# Substitutions in a minibinder against phosphoribosyl-AMP cyclohydrolase

Our target was phosphoribosyl-AMP cyclohydrolase.

Target sequence: MSRAEGSSPSITAGDVAAAQKEWSDRLIAIGKTFSDGGDYKAVAQATLDALYGYASGFDVLFKPTKAADKAIRLTEAEAASYFVGDGCCAEDKGFALAPYTAVKWDNKGAIFHGDSATAMGEYTFTDAAGGETKAEYTFQYAKAAGGSLKIVVHHSSLPYKK

Starting binder: MNPKVEKFLEKVEEEVGDVKDFYAELKLVIKNEDNEVYHAEMLLRTKSGKKYKAIAYIRKNVKTGEMAIALPELEELPPDTILKLKGKYKNR

In silico complex, binder last:
């Protein structure tokens, strides 16, 4: 028994940065798979399984940037539909099929509490035509039994237009 | 009409209804062993009078001719927008 234990957070800023990088790499890979004529839907499914809590026994709250009719995506099928289209929701045009070539992160802040972390900031997406889109995010991560981080909240929006 | 433009127009009409007139531009942005990917932009007016800007990515398999389309952006424009519908891929 230790009287000083428990001072270290279960999730670190480094863990969050690594999760953000992996999210970027996976989004880019879905788009590259589309460009290569491959099975981009399978890549998107594997991405959701690996990075989001849907398949890991967590509830997930997802409000993607460009969904209006069904703005809140509580199931993995609804999230997959958003990223690659041809799913539950006619509005879904396949956000990942832009395709993107880079994502730049500007974490403005993070809160670490027990086995969860919440990060808020801005990301900028660069598409294959060189266009940039900036959005504002909130991600919450929970640590799974095997030690990997799972996204349990993802809220993304375009900046308010004055 | 260019088959890529036809596919783009069909995809847009699924979303916004019958298009009265449009202008499109295509630009090759990715080329790999079997596939070309085009960035495509369309300015259009529907028969109901609404105006849109659409962005698509069109993948074409250069060996088979098979095409797939993603339409990541479809923006309704203000009603007073002046559309200059002149160019290579004009309304049919």
């Amino acid at each position: 028994m230790s009287r000083a234990e428990g001072s270290s957070p279960s999730i670190t800023a480094g863990d969050v940065a690594a999760a953000q990088k992996e999210w970027s790499d996976r989004l880019i890979a879905i788009g590259k798979t589309f460009s290569d004529g491959g099975d981009y839907k399978a890549v998107a499914q594997a991405t959701l399984d690996a990075l989001y809590g849907y398949a890991s026994g967590f509830d997930v709250l997802f409000k993607p940037t460009k969904a209006a009719d069904k703005a809140i995506r509580l199931t993995e099928a609804e999230a997959a539909s958003y990223f690659v289209g041809d799913g539950c929701c006619a509005e879904d045009k396949g956000f990942a099929l832009a395709p993107y070539t880079a994502v730049k992160w500007d974490n403005k802040g993070a809160i670490f509490h027990g086995d969860s972390a919440t990060a808020m900031g801005e990301y900028t997406f660069t598409d294959a035509a060189g266009g940039e889109t900036k959005a504002e995010y909130t991600f919450q991560y929970a640590k799974a039994a095997g030690g990997s981080l799972k996204i349990v909240v993802h809220h993304s929006s375009l900046p308010y237009k004055k | 009409m260019n088959p890529k433009v036809e596919k783009f127009l069909e995809k847009v009409e699924e979303e916004v209804g019958d298009v009265k007139d449009f202008y499109a531009e295509l630009k090759l942005v990715i080329k790999n062993e079997d596939n070309e990917v085009y960035h495509a932009e369309m300015l259009l007016r529907t028969k109901s009078g609404k105006k849109y800007k659409a962005i698509a990515y069109i993948r074409k398999n250069v060996k088979t001719g098979e095409m797939a389309i993603a339409l990541p952006e479809l923006e309704e424009l203000p009603p007073d927008t002046i559309l200059k519908l002149k160019g290579k891929y004009k309304n049919r």

Every structure and binding outcome here was computed rather than measured.

## N35G and A70S

As a variant of the starting design, our first incumbent, N35G with A70S was predicted to be a far weaker binder. The binder's N35, on strand 2, had hydrogen-bonded to the backbone of target D36, while A70, on strand 4, had only grazed target K93 and L97. Glycine has no side chain to make that bond, which may have mattered, but the variant could not be placed reliably on the target.

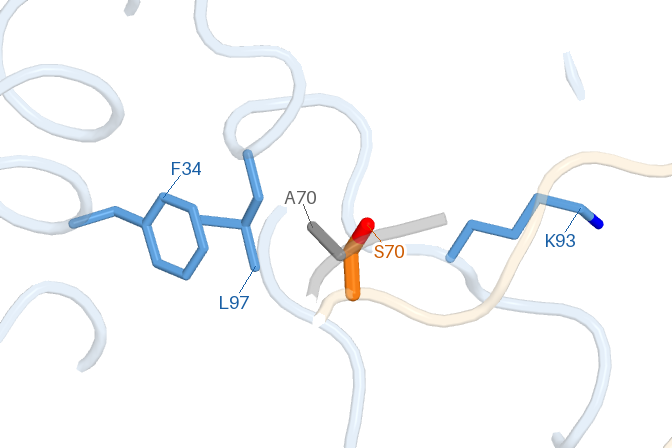
A70S is shown with target F34, K93 and L97, the old side chain in gray, the new one in orange and target residues in blue. Dashes in these pictures mark polar contacts in a single prediction; the text goes by what most predictions agree on, which may be fewer bonds.

## A70I and L71R

Predicted binding under A70I and L71R was severely impaired. Both positions lay on strand 4, where L71 had packed against target K93. No trustworthy complex emerged, so we can only infer the cause: arginine may have been repelled by that lysine, or the branched isoleucine may have needed more room than alanine.

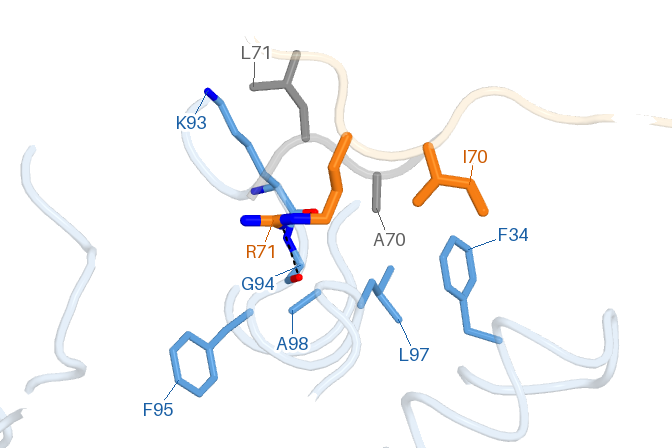
L71R and A70I are shown with target F34, K93, F95 and L97.

## Y57H, R59K and L71I

Honestly, the Y57H, R59K and L71I mutant looked like a big step backward in the predictions. On strand 3, Y57 had rested on target A98 and P99 and hydrogen-bonded to D127 and the A129 backbone. Binder R59 had lain against target F34, S35 and G37, bonding to the F34 backbone. Shorter side chains might not have reached these partners, and L71I also reshaped the residue facing target K93. The variant's placement was too uncertain to tell.

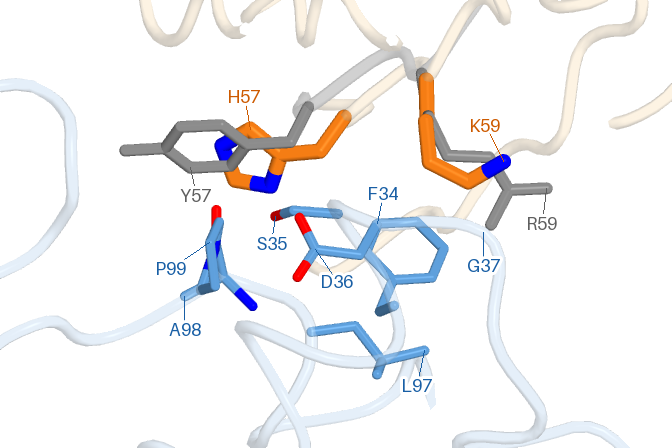
Y57H and R59K are shown with target F34, S35, G37, A98 and P99.

## A70L and L74I

The variant carrying A70L and L74I was a much weaker predicted binder than the incumbent. Both original strand 4 residues had merely brushed target K93, with A70 also near target L97, and no dependable binding mode was found after the change. With so little contact to lose, crowding by leucine at position 70 was a plausible cause, although L74I could have contributed.

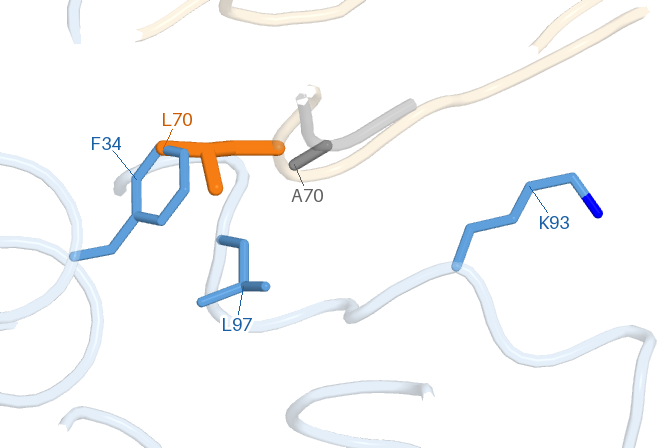
A70L, laid onto the earlier design's pose, is shown with target F34, K93 and L97.

## Y57W and E73D

Under Y57W and E73D, predicted binding improved, and this variant became the incumbent. Tryptophan gave up the tyrosine's hydrogen bonds but spread its larger ring across target A98, P99, D127, A128 and A129. On strand 4, where E73 had lacked a steady partner, the shorter D73 formed a salt bridge with target K66.

Elsewhere, binder N32 lost its hydrogen bond to the backbone of target S35. Broader packing, the new charge pair or both presumably outweighed the losses.

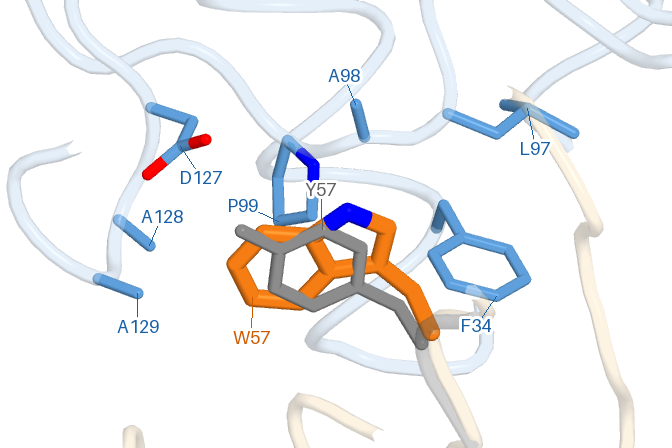
Y57W is shown with target A98, P99, D127, A128 and A129.

## E15L, N35F and R59Q

The E15L, N35F and R59Q mutant looked like a major setback for computed binding. E15, on helix 1, had made only glancing contact with target A90 and K93, but binder N35 and R59 had bonded to the backbones of target D36 and F34, respectively. Phenylalanine cannot replace such a bond, and glutamine lacks arginine's reach and charge. Either might explain why the variant found no convincing position on the target.

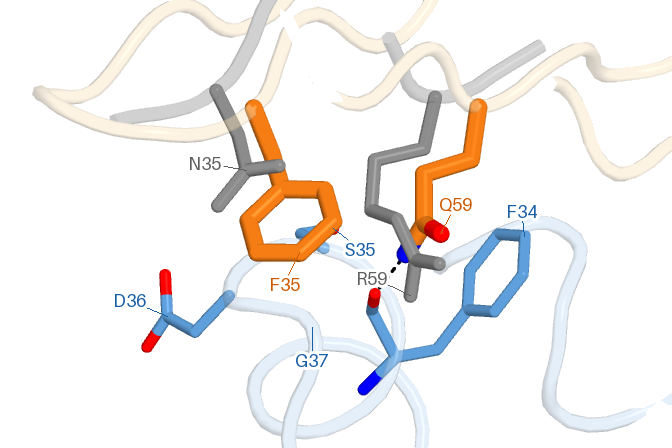
R59Q and N35F are shown with target F34, S35, D36 and G37.

## N32K, N35D and L74V

With N32K, N35D and L74V, the design was predicted to bind far more weakly than the incumbent. In the binder's loop, the new lysine traded a hydrogen bond to target D36 for packing and a salt bridge, but came close to the like charge of the target's own K32. Binder D35 lost the bond to the target D36 backbone, perhaps because aspartate cannot donate a hydrogen bond as asparagine does. And where L74 had packed on target K93 in the incumbent, valine hardly reached it. So a new salt bridge was no guarantee of progress.

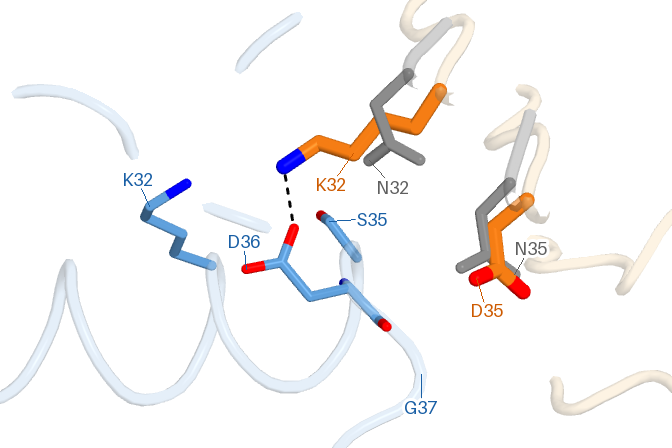
N32K and N35D are shown with target K32, S35, D36 and G37.

## N35L and R59I

Modelled binding under N35L and R59I was badly impaired. Two polar binder side chains that had bonded to the target backbone, at D36 and F34, became pure hydrocarbon. There was no reliable complex to inspect, but the result fitted the idea that this end of a target helix needed hydrogen-bonding partners.

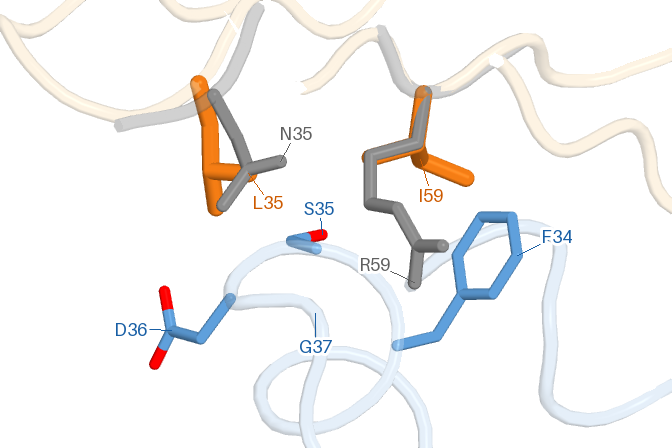
R59I and N35L, laid onto the earlier design's pose, are shown with target F34, S35, D36 and G37.

## E6K, F8M and L71Q

Honestly, the E6K, F8M and L71Q mutant looked like an improvement in predicted binding, and all three substitutions were carried forward. Positions 6 and 8, on helix 1, had no lasting contact with the target before or after. Q71 packed on target K93, as leucine had. The contacts did not explain the gain, and no single substitution could take the credit.

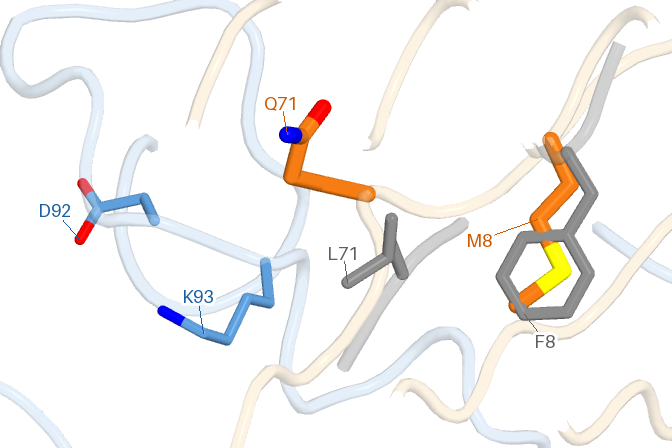
L71Q and F8M are shown with target D92 and K93.

## K27W and R59H

As a variant of the new incumbent, K27W with R59H was a far weaker predicted binder. K27, on strand 1, had had no regular target partner, whereas R59 had still engaged target F34, S35 and G37. Histidine, shorter and mostly uncharged, may have been unable to stand in. The variant's docking was uncertain, however, and the bulky tryptophan could also have been responsible.

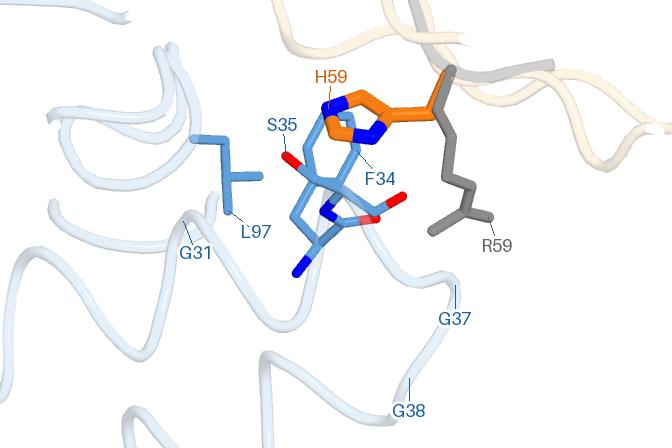
R59H, laid onto the earlier design's pose, is shown with target F34, S35 and G37.

## I30V, N32Y and V37I

Expected binding under I30V, N32Y and V37I fell sharply. On strand 1, trimming I30 to valine removed its packing on target A128. Binder Y32 leaned against target D36 without the asparagine's hydrogen bond, while I37, on strand 2, kept valine's contact with target S35. The lost packing and lost bond were the likelier causes, though neither was tested alone.

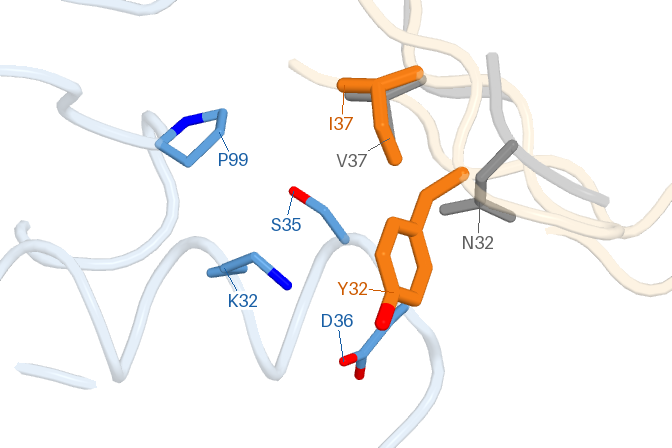
N32Y and V37I are shown with target K32, S35, D36 and P99.

## A68V and A70G

The A68V and A70G mutant looked like a wash in the predictions, so the incumbent stayed. On strand 4, V68 packed against target F34, which alanine had only skimmed. G70 kept a faint contact with target K93 but lost those with F34 and L97, and binder N32 regained its bond to the target S35 backbone. These changes may have been minor, or may have cancelled out.

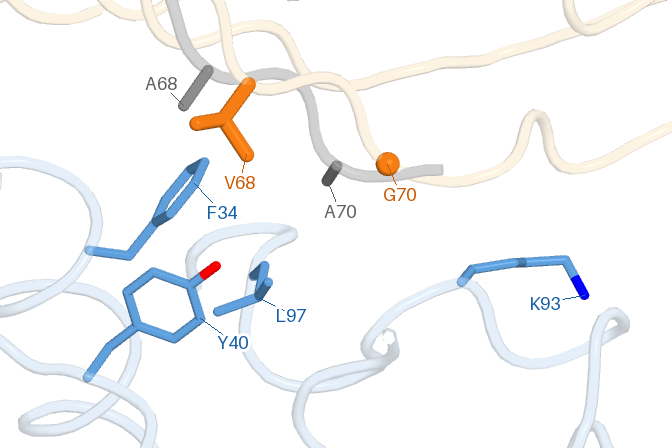
A68V and A70G are shown with target F34, Y40, K93 and L97.

## A70G and P72M

The variant pairing A70G with P72M was a stronger predicted binder, and it became the incumbent. The substituted residues kept their light contacts, position 70 with target F34, K93 and L97, and position 72 with K93. The interesting change lay between them: binder Q71 left target K93, packed on G94 and F95, and hydrogen-bonded to the F95 backbone.

Why might a neighbour respond? Glycine allows more backbone shapes, and replacing proline lifts a constraint, so strand 4 may have been freed to present Q71 differently. A70G had brought no net gain alongside A68V, which suggested a role for P72M or the combination without isolating either.

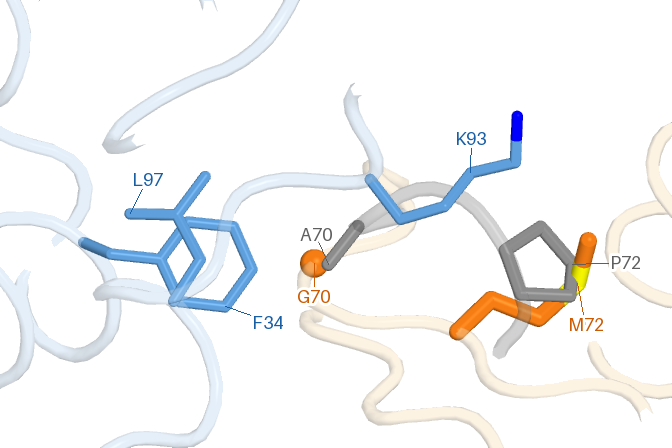
A70G and P72M are shown with target F34, K93 and L97.

## I69V and Q71A

Predicted binding under I69V and Q71A was essentially preserved, and the incumbent was retained. Position 69 only grazed target F34 either way. Alanine at 71 lost the packing on target G94 and F95, along with the hydrogen bonds to the F95 backbone and Y100. It kept the packing on target A98 and a backbone-to-backbone bond with L97, while binder M72 gained packing on target K93. Those contacts may have made the glutamine side chain dispensable.

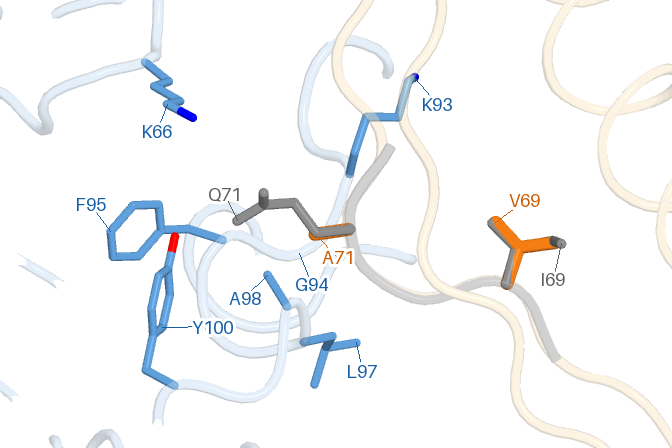
Q71A and I69V are shown with target K93, G94, F95, L97, A98 and Y100.

## N32Q and N35K

Frankly, the N32Q and N35K mutant looked like a long step backward in modelled binding. Both asparagines had hydrogen-bonded to target D36. Now Q32 scarcely touched it, and K35 packed against it without a salt bridge. Binder H39, on strand 2, also lost its packing on target A129. Since glutamine keeps the amide and adds only a methylene, geometry seemed to matter here as well as polarity.

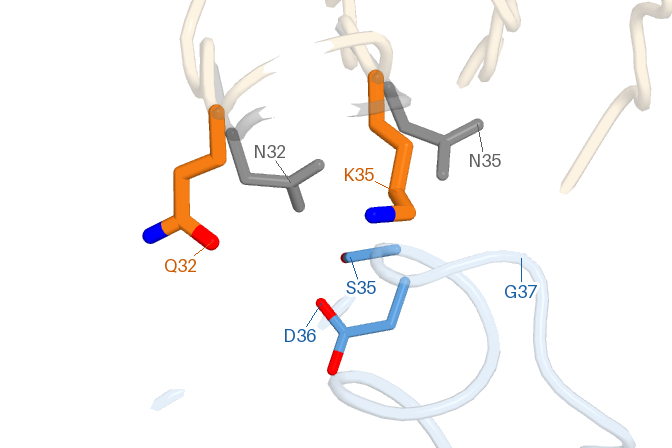
N35K and N32Q are shown with target S35, D36 and G37.

## N32Q, H39V and R59K

As a variant of the incumbent, N32Q with H39V and R59K was predicted to be a much weaker binder. Binder N32 had bonded to target D36, H39 had packed on target A129, and R59 had held the target's F34 region. No credible pose remained to show what replaced these contacts. Lysine kept the charge but lacked arginine's flat guanidinium group, one possible cause among the three substitutions.

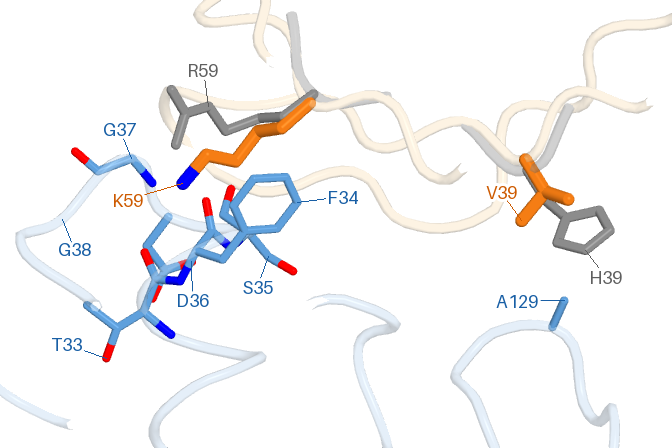
R59K and H39V, laid onto the earlier design's pose, are shown with target F34, S35, G37 and A129.

## E6K, F8M, Y57W, A70G, L71Q, P72M and E73D together

The best design carried these seven substitutions. It was predicted to bind far better than the start, with a confidently modelled interface.

Final binder: MNPKVKKMLEKVEEEVGDVKDFYAELKLVIKNEDNEVYHAEMLLRTKSGKKYKAIAWIRKNVKTGEMAIGQMDLEELPPDTILKLKGKYKNR

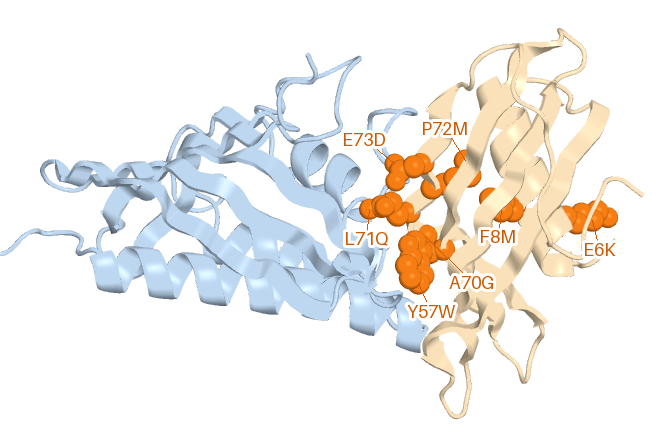
The whole final complex is shown with the target in pale blue, the binder in pale orange and the side chains that differ from the start as orange spheres.

So what did this target want? Around target F34 to G37, the predictions favored precise hydrogen bonding from binder N32, N35 and R59, with V37 packed alongside. Every variant that altered one of those three polar residues fared far worse, though always in company with other substitutions.

Against target A98, P99 and D127 to A129, they favored a broad aromatic ring at binder position 57. In the final design, W57 also bonded to the target A98 backbone, while binder V29, I30 and H39 covered target A128 and A129. Acidic binder residues met the target's lysines, D73 pairing with K66 and E15 with K93, although the benefit of D73 was never separated from that of W57.

Along strand 4, the predictions favored glycine at 70 together with methionine at 72, and a backbone at 71 able to bond to target L97, where glutamine or alanine served. They argued against enlarging position 70, shortening I30, or assuming that conservative-looking swaps such as N32Q and R59K would be harmless.